An arginine on a loop of the ribonuclease VapC marks the site considered here. It offers a binder both a positive charge and a long side chain to lie against, next to helices that mix hydrophobic and charged residues.

The target sequence is: MDASVVVDLLTATGGRTRLHDRLADETLIAPEILPIEVASALRGLNRGGLLSDERVERAASDLARLRLELSSPLPLVPRVLDLRHNLSAYDAAYVALAEVTRSALLTLDRRLARTAAAHCAVEVPEREAAGT

The starting binder is a nanobody with the sequence: QVQLVESGGGLVQAGGSLRLSCAASGRTSDIRTMGWFRQAPGKERDIVAAIHWSVPATYYADSVKGRFTISRDNAKNTVYLQMNSLKPEDTAVYYCNAGLVDGKTKKPSESWGQGTQVTVSS

Predicted structure:
């Protein structure tokens, strides 16, 4: 699972979404870089006027409550570098972890999904339906 | 296709050691990763350890770090799991897994072994 999924989950305005349902009972595996990438994305939304200070604080609290198994990327660095011609190091950390754990990479980033499909199973979850 | 055959399971006392082996045959040029999963009665199959086939990249579940060591012999198409300081909670069926990428289509897939029982008595 990458940061795009977590940010969408934490910033959803309509309460429960299809993404919440998809993840409701799962323990989610991610590299230890994930919380910082999420924080960076939330900071950007706040500074851009798209997310209030109150919603940022709630998102941070909700992030801490997710059932995440965070894995050190250090043992995967040789594979991260092996992927350097096709992926950024950040993206390669998620791909390498999914690859060795035999997990599907869960992402909303379609560029990452397309590139990662040569290395591991990829899932692009449905986002919430617009107001119907 | 890739076929996987496990060996080395058995009964051992707590604190003991076992070494599992998994030999791959068939289209072994498609192998990208190999590893071990385990399934205790009434539980889901969980990853134990994995190793990349071309670079020295590994993964260990937190529950086995420092006790188990995964290694490979590419010339023999074989992966090993050295299990030390075994505990009763390590009791499970251990499955070998190979992560595959087809050389032409580039599509990822996987293959599983039949499993080998490891039983750790207290």
């Amino acid at each position: 699972m990458d940061a795009s999924v977590v940010v969408d989950l934490l910033t959803a305005t309509g309460g429960r979404t299809r993404l919440h349902d998809r993840l409701a009972d799962e323990t989610l595996i991610a590299p230890e870089i994930l919380p910082i990438e999420v924080a960076s994305a939330l900071r950007g939304l706040n500074r851009g006027g798209l997310l209030s200070d109150e919603r940022v604080e709630r998102a941070a609290s909700d992030l801490a409550r997710l059932r995440l198994e965070l894995s050190s990327p250090l043992p995967l660095v040789p594979r991260v570098l092996d992927l350097r011609h096709n992926l950024s190091a950040y993206d390669a950390a998620y791909v390498a972890l999914a690859e060795v754990t035999r997990s599907a990479l869960l992402t909303l980033d379609r560029r990452l999904a397309r590139t990662a499909a040569a290395h591991c199973a990829v899932e692009v979850p449905e986002r919430e339906a617009a107001g119907t | 296709q890739v076929q996987l055959v496990e060996s080395g399971g058995g009964l051992v006392q707590a604190g003991g050691s076992l070494r599992l082996s998994c030999a791959a045959s068939g289209r072994t040029s498609d192998i990208r990763t190999m590893g071990w999963f385990r399934q205790a009665p009434g539980k889901e199959r969980d990853i134990v350890a994995a190793i990349h086939w071309s670079v020295p990249a590994t993964y260990y579940a937190d529950s086995v770090k420092g006790r188990f060591t995964i290694s490979r012999d590419n010339a023999k198409n074989t992966v090993y799991l050295q299990m030390n300081s075994l505990k009763p909670e390590d009791t499970a069926v251990y499955y070998c897994n190979a992560g595959l990428v087809d050389g032409k289509t580039k599509k990822p897939s996987e293959s599983w072994g039949q499993g080998t029982q490891v039983t750790v008595s207290s």

Numbering runs sequentially along each chain rather than following an antibody scheme. All structures and effects on binding are computational judgments from a predicted interface, not measurements.

Initially, the binder's CDR2 lies across the target's L76, P78, R79, D82, L97, V100 and T101, while CDR3 and framework residue F37 meet the loop arginine, R102. Each mutant is made from the baseline, the best design so far, and its replacements are kept only if it becomes the new baseline.

The predicted effect of N97Y with S109G, judged against the baseline, is a reduction in binding. In the binder's CDR3, N97 rests against the target's R102 and S109 makes a backbone hydrogen bond to it. Tyrosine may crowd the arginine and glycine may loosen the loop, but the mutant has no reliable pose in which to check either idea.

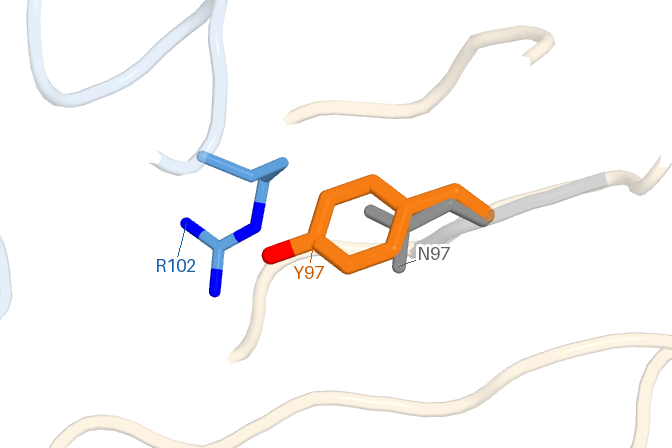
N97Y is overlaid on the baseline pose near the target's R102, with the old side chain gray, the new one orange and the target blue. Dashes in these pictures mark polar contacts in a single prediction; only those that persist from model to model count as bonds in the text.

Predicted binding by the Y59K, E110D mutant trails that of the baseline. The binder's Y59, in CDR2, covers the target's L97, V100 and T101, and its E110, in CDR3, forms a salt bridge with R102. The mutant cannot be placed confidently. Aspartate preserves the charge, whereas lysine trades a broad ring for a charged chain, perhaps the greater disturbance.

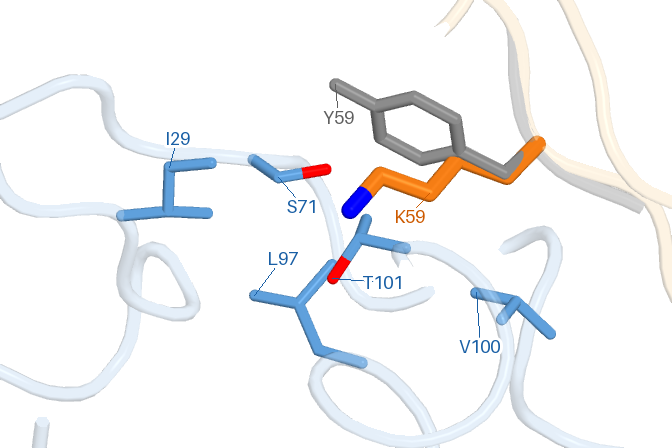
Y59K is overlaid on the baseline pose among the target's L97, V100 and T101.

Given N97K and K106G, both in CDR3, the model expects diminished binding. Lysine at 97 would put a positive charge beside the target's R102, while the binder's K106 only grazes the target's A117 and A118. Repulsion is plausible, though no dependable pose emerges.

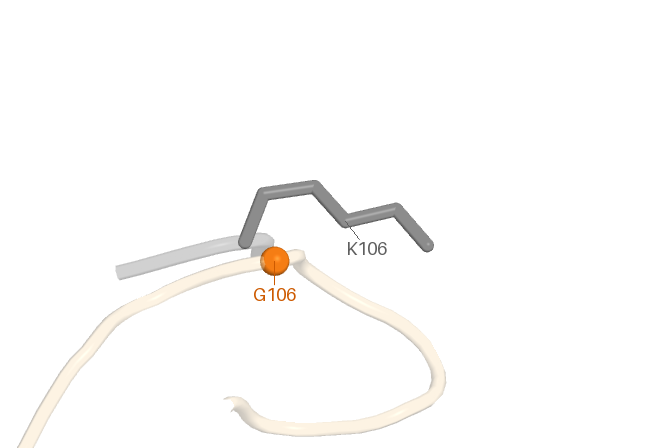
K106G is overlaid on the baseline pose, with no target residue near enough to draw.

The computed effect of T33V with H52Y is a large improvement in binding. In CDR2, H52 lies against the target's R79 alone. Y52 retains that contact, extends to the target's E99 and V100, and hydrogen-bonds to E99 and the backbone of A96. A longer ring tipped with a hydroxyl seems well suited to this partly polar surface.

In CDR1, V33 only brushes the target's E99 and V100, where T33 sits firmly. Elsewhere, the binder's A57 gains contact with the target's P78, and its R32 approaches the like-charged R79. The contacts point toward the tyrosine, but the gain belongs to the pair, and this mutant becomes the baseline.

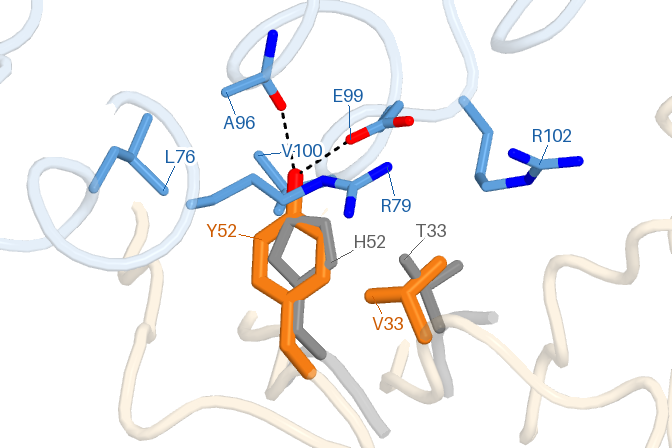
H52Y and T33V are shown with the target's R79, A96, E99 and V100.

Modelled binding by the I31L, G103K mutant falls far short of the new baseline. Neither I31 in CDR1 nor G103 in CDR3 steadily touches the target, and the mutant finds no convincing pose, so contacts do not explain the loss. Replacing glycine can restrict the shapes available to a loop.

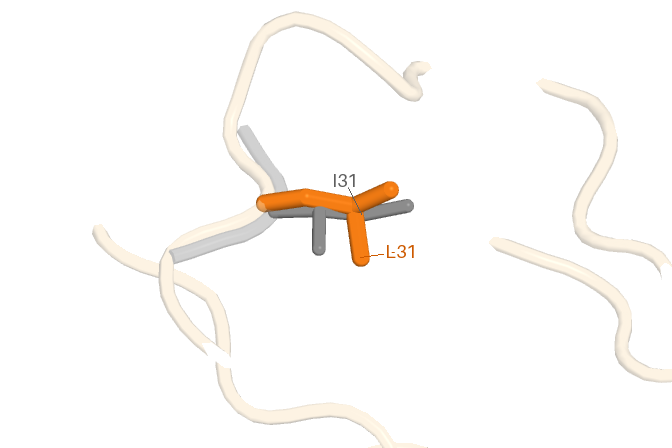
I31L is overlaid on the baseline pose, with no target residue within drawing range.

Given Y52W and Y59D, the model expects greatly diminished binding, and the pose becomes uncertain. Tryptophan is bulkier than the binder's Y52 and lacks its hydroxyl. Aspartate at 59 would bring a charge to the target's hydrophobic L97 and V100. Either change could be responsible.

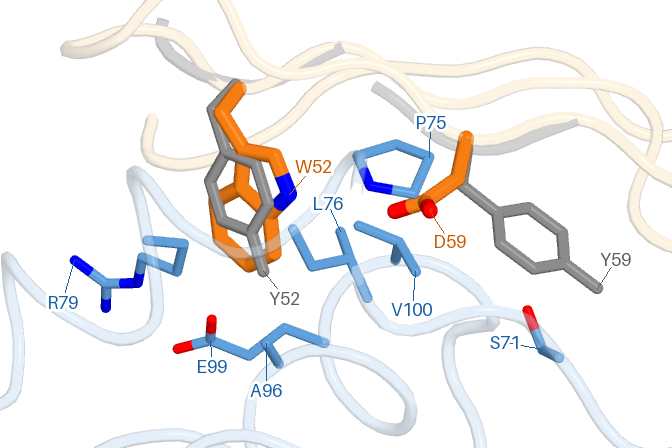
Y52W and Y59D are overlaid on the baseline pose near the target's R79, A96, E99 and V100.

The predicted effect of Y52H with A57S, both in CDR2, is a large reduction in binding. Histidine still contacts the target's R79, E99 and V100 and hydrogen-bonds to E99, but the bond to the A96 backbone disappears. Serine keeps alanine's contact with the target's L76, loses P78, and hydrogen-bonds to the backbone of P75, L76 and R79. The binder's V33 also settles against E99, and its R32 leaves R79. New hydrogen bonds need not help, since polar groups must give up water to form them.

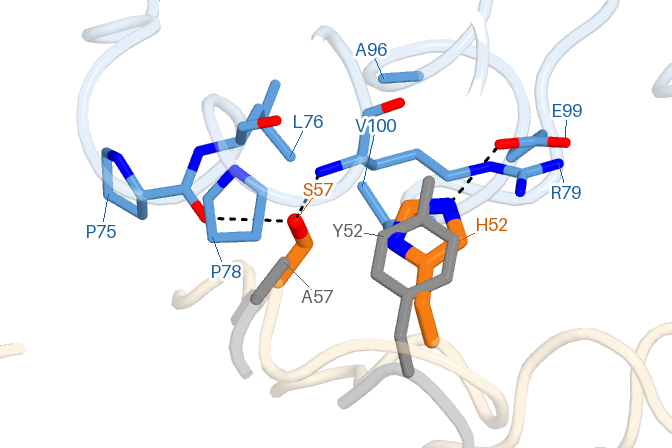
Y52H and A57S are shown with the target's P75, L76, P78, R79, A96 and E99.

Computed binding by the V55E, Y59L mutant lags far behind the baseline, with no trustworthy pose. The binder's V55, in CDR2, sits against the target's P78, R79 and D82, so glutamate might attract the arginine but be repelled by the aspartate. Leucine at 59 remains hydrophobic, yet may cover less than the tyrosine ring.

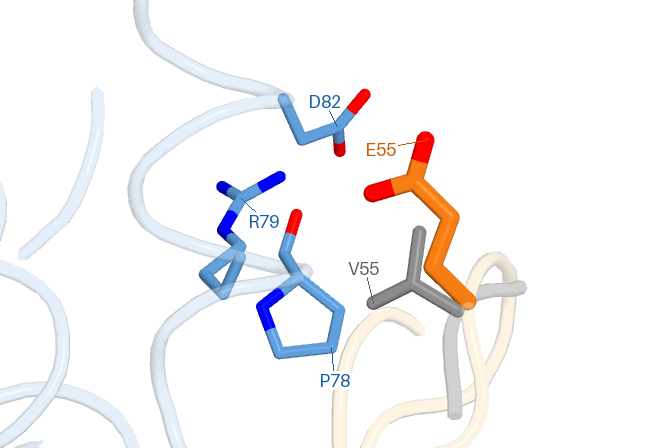
V55E is overlaid on the baseline pose beside the target's P78, R79 and D82.

Given I31L and E110D, the model expects improved binding. D110 preserves the salt bridge to the target's R102 and now also packs against it, suggesting that the shorter acid allows a closer fit. L31, like isoleucine, makes no steady contact, although its neighbor R32 gains a hydrogen bond to the target's A118 backbone.

Both replacements pass into the new baseline. Each appears earlier in a poorer mutant, which casts suspicion on their partners there, G103K and Y59K, although the background also differs for Y59K.

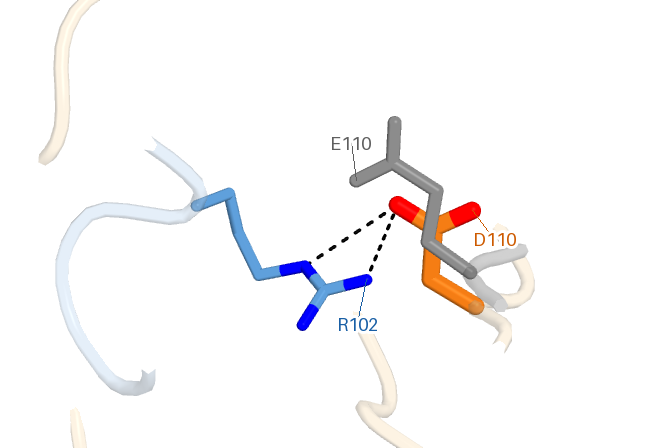
E110D is shown beside the target's R102.

The modelled effect of Y52K with Y59E is a large reduction in binding, and no clear pose remains. Lysine at 52 could pair with the target's E99 but would also face R79, while glutamate at 59 would meet a largely hydrophobic patch. Flexible, charged chains appear to be poor substitutes for these rings.

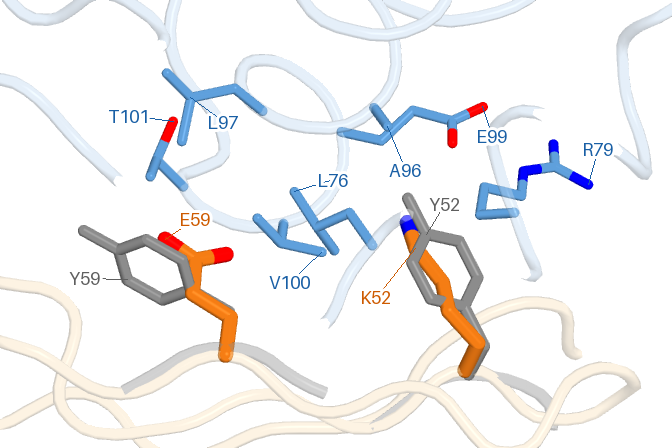
Y52K and Y59E are overlaid on the baseline pose near the target's R79, L97, E99 and V100.

Predicted binding by the P56G, D110L mutant is far below that of the baseline. The binder's P56 rests on the target's P78 and probably stiffens CDR2, whereas glycine offers neither surface nor rigidity. Leucine at 110 cannot form a salt bridge with the target's R102. Without a settled pose, either loss remains a possible cause.

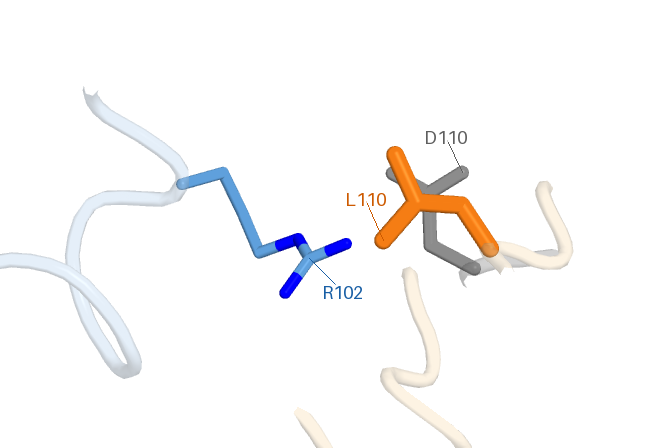
D110L is overlaid on the baseline pose beside the target's R102.

Given Y52H and A57S again, now on the baseline containing L31 and D110, the model expects greatly diminished binding. This time it cannot position the binder with confidence. The pair is thus disfavored in both backgrounds, perhaps through loss of tyrosine's reach to the target's A96, added polarity beside L76 and P78, or both.

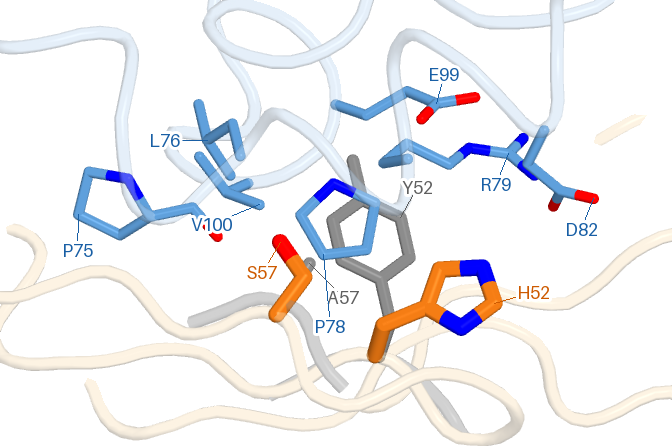
Y52H and A57S are overlaid on the baseline pose near the target's L76, P78, R79 and E99.

The computed effect of N97Y with G99N is a large reduction in binding. In the binder's CDR3, N97 lies against the target's R102 and G99 just reaches it. Both replacements add bulk there, so crowding is a reasonable inference, although the mutant's pose is unresolved.

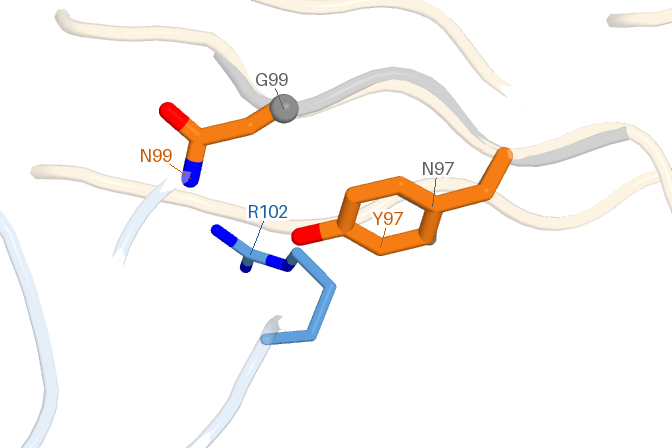
N97Y and G99N are overlaid on the baseline pose beside the target's R102.

Modelled binding by the G99E, D110T mutant trails the baseline by a wide margin, again without a reliable pose. Threonine removes the charge that pairs with the target's R102. Glutamate at binder position 99 supplies another acid nearby but apparently cannot compensate, and it may itself be unfavorable near the target's E99.

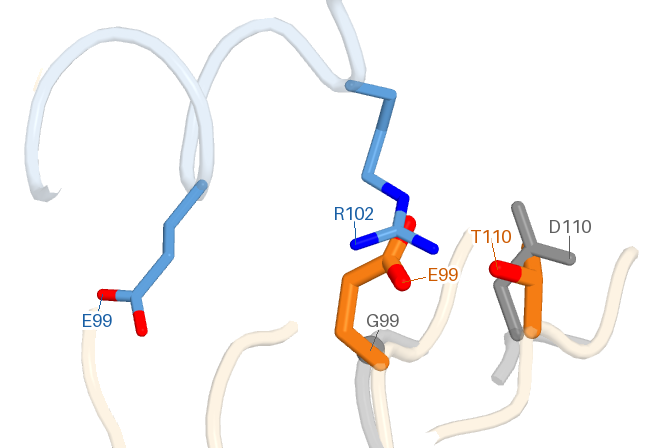
G99E and D110T are overlaid on the baseline pose near the target's E99 and R102.

Given T58I and N97W, the model expects much weaker binding and finds no secure placement. The binder's T58, in CDR2, hydrogen-bonds to the target's P75 backbone to backbone, which isoleucine could in principle also do. Tryptophan at 97 may be too large for the space beside the target's R102.

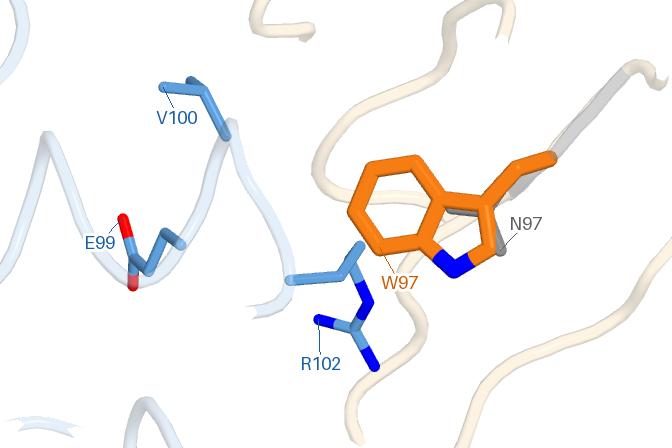
N97W is overlaid on the baseline pose near the target's E99, V100 and R102.

The predicted effect of N97S with P108E, both in CDR3, is a large reduction in binding. Serine exchanges packing on the target's R102 for a hydrogen bond. P108 lies against the target's A118 and H119, whereas E108 shifts to H119 and C120 and hydrogen-bonds to the backbone of C120 and A121.

The binder's V33 gains contact with the target's V100, but the R32 bond to A118, the T58 bond to P75 and the packing of D110 on R102 all vanish. These scattered losses suggest that the binder shifts, at a cost the new bonds do not repay.

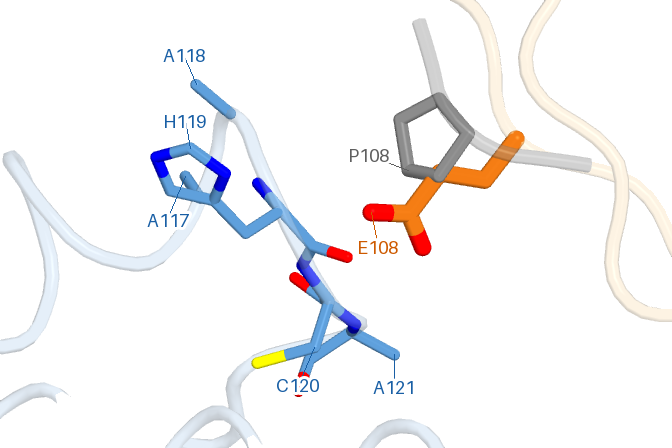
P108E is shown with the target's A118, H119, C120 and A121.

Computed binding by the A57S, T105A mutant falls well below the baseline, and its pose is indeterminate. T105, in CDR3, has no lasting target contact, while the binder's A57 nestles against the target's L76 and P78. Serine at 57 now accompanies a loss even with Y52 intact, suggesting a preference for a nonpolar group, though T105A could also contribute.

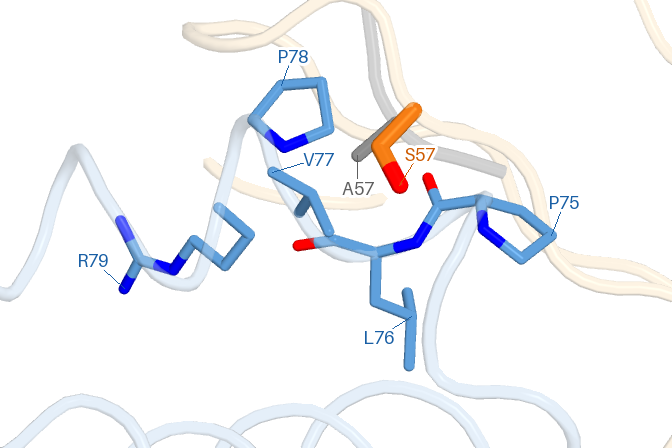
A57S is overlaid on the baseline pose near the target's L76 and P78.

Given Y52S and S109G, the model expects sharply diminished binding, with no credible pose. Serine retains a hydroxyl but is probably too short to span the target's R79, A96, E99 and V100 as tyrosine does. The binder's S109 only skims the target's R102 in this baseline, so glycine there may act mainly through loop flexibility.

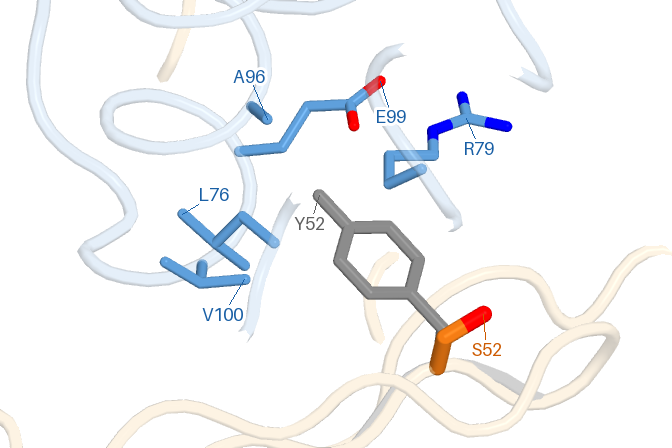
Y52S is overlaid on the baseline pose near the target's R79, A96, E99 and V100.

The best design overall therefore carries I31L, T33V, H52Y and E110D. It is predicted to bind far better than the starting nanobody, with moderate confidence in its interface.

Its sequence is: QVQLVESGGGLVQAGGSLRLSCAASGRTSDLRVMGWFRQAPGKERDIVAAIYWSVPATYYADSVKGRFTISRDNAKNTVYLQMNSLKPEDTAVYYCNAGLVDGKTKKPSDSWGQGTQVTVSS

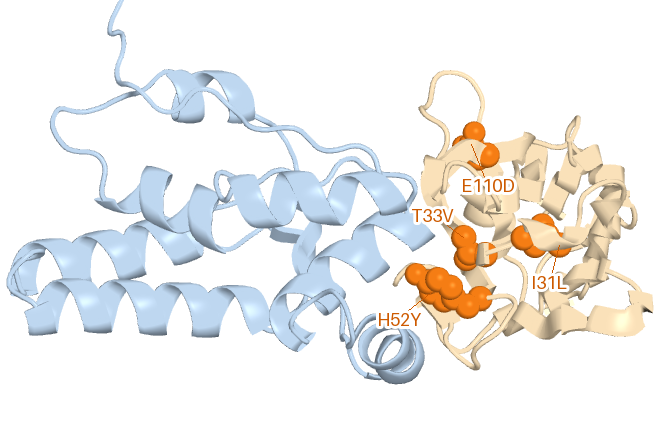
The final complex is shown with the target pale blue, the binder pale orange and the side chains that differ from the start as orange spheres.

Although paired replacements leave individual contributions uncertain, the predictions favor a binder anchored by CDR2. Tyrosine at 52 spans the target's R79 and V100 while hydrogen-bonding to A96 and E99, and tyrosine at 59 covers L97, V100 and T101. The binder's compact, nonpolar V55, P56 and A57 suit the helix around the target's P78, with T58 adding a backbone bond to P75.

At the target's R102, the predictions favor an acid at binder position 110, with aspartate in the best design, and asparagine at 97. The binder's F37, I47 and A50 supply nonpolar surface along the target's V100 to R102. Its P108 rests on A118 and H119, and its R32 forms a salt bridge with the target's E99 despite the nearby R79.

The predictions argue against replacing either tyrosine, making 55 or 57 polar, adding bulk at binder positions 97 or 99, removing the acid at 110, and exchanging loop prolines or glycines. Above all, they favor close, complementary packing over hydrogen bonds gained at its expense.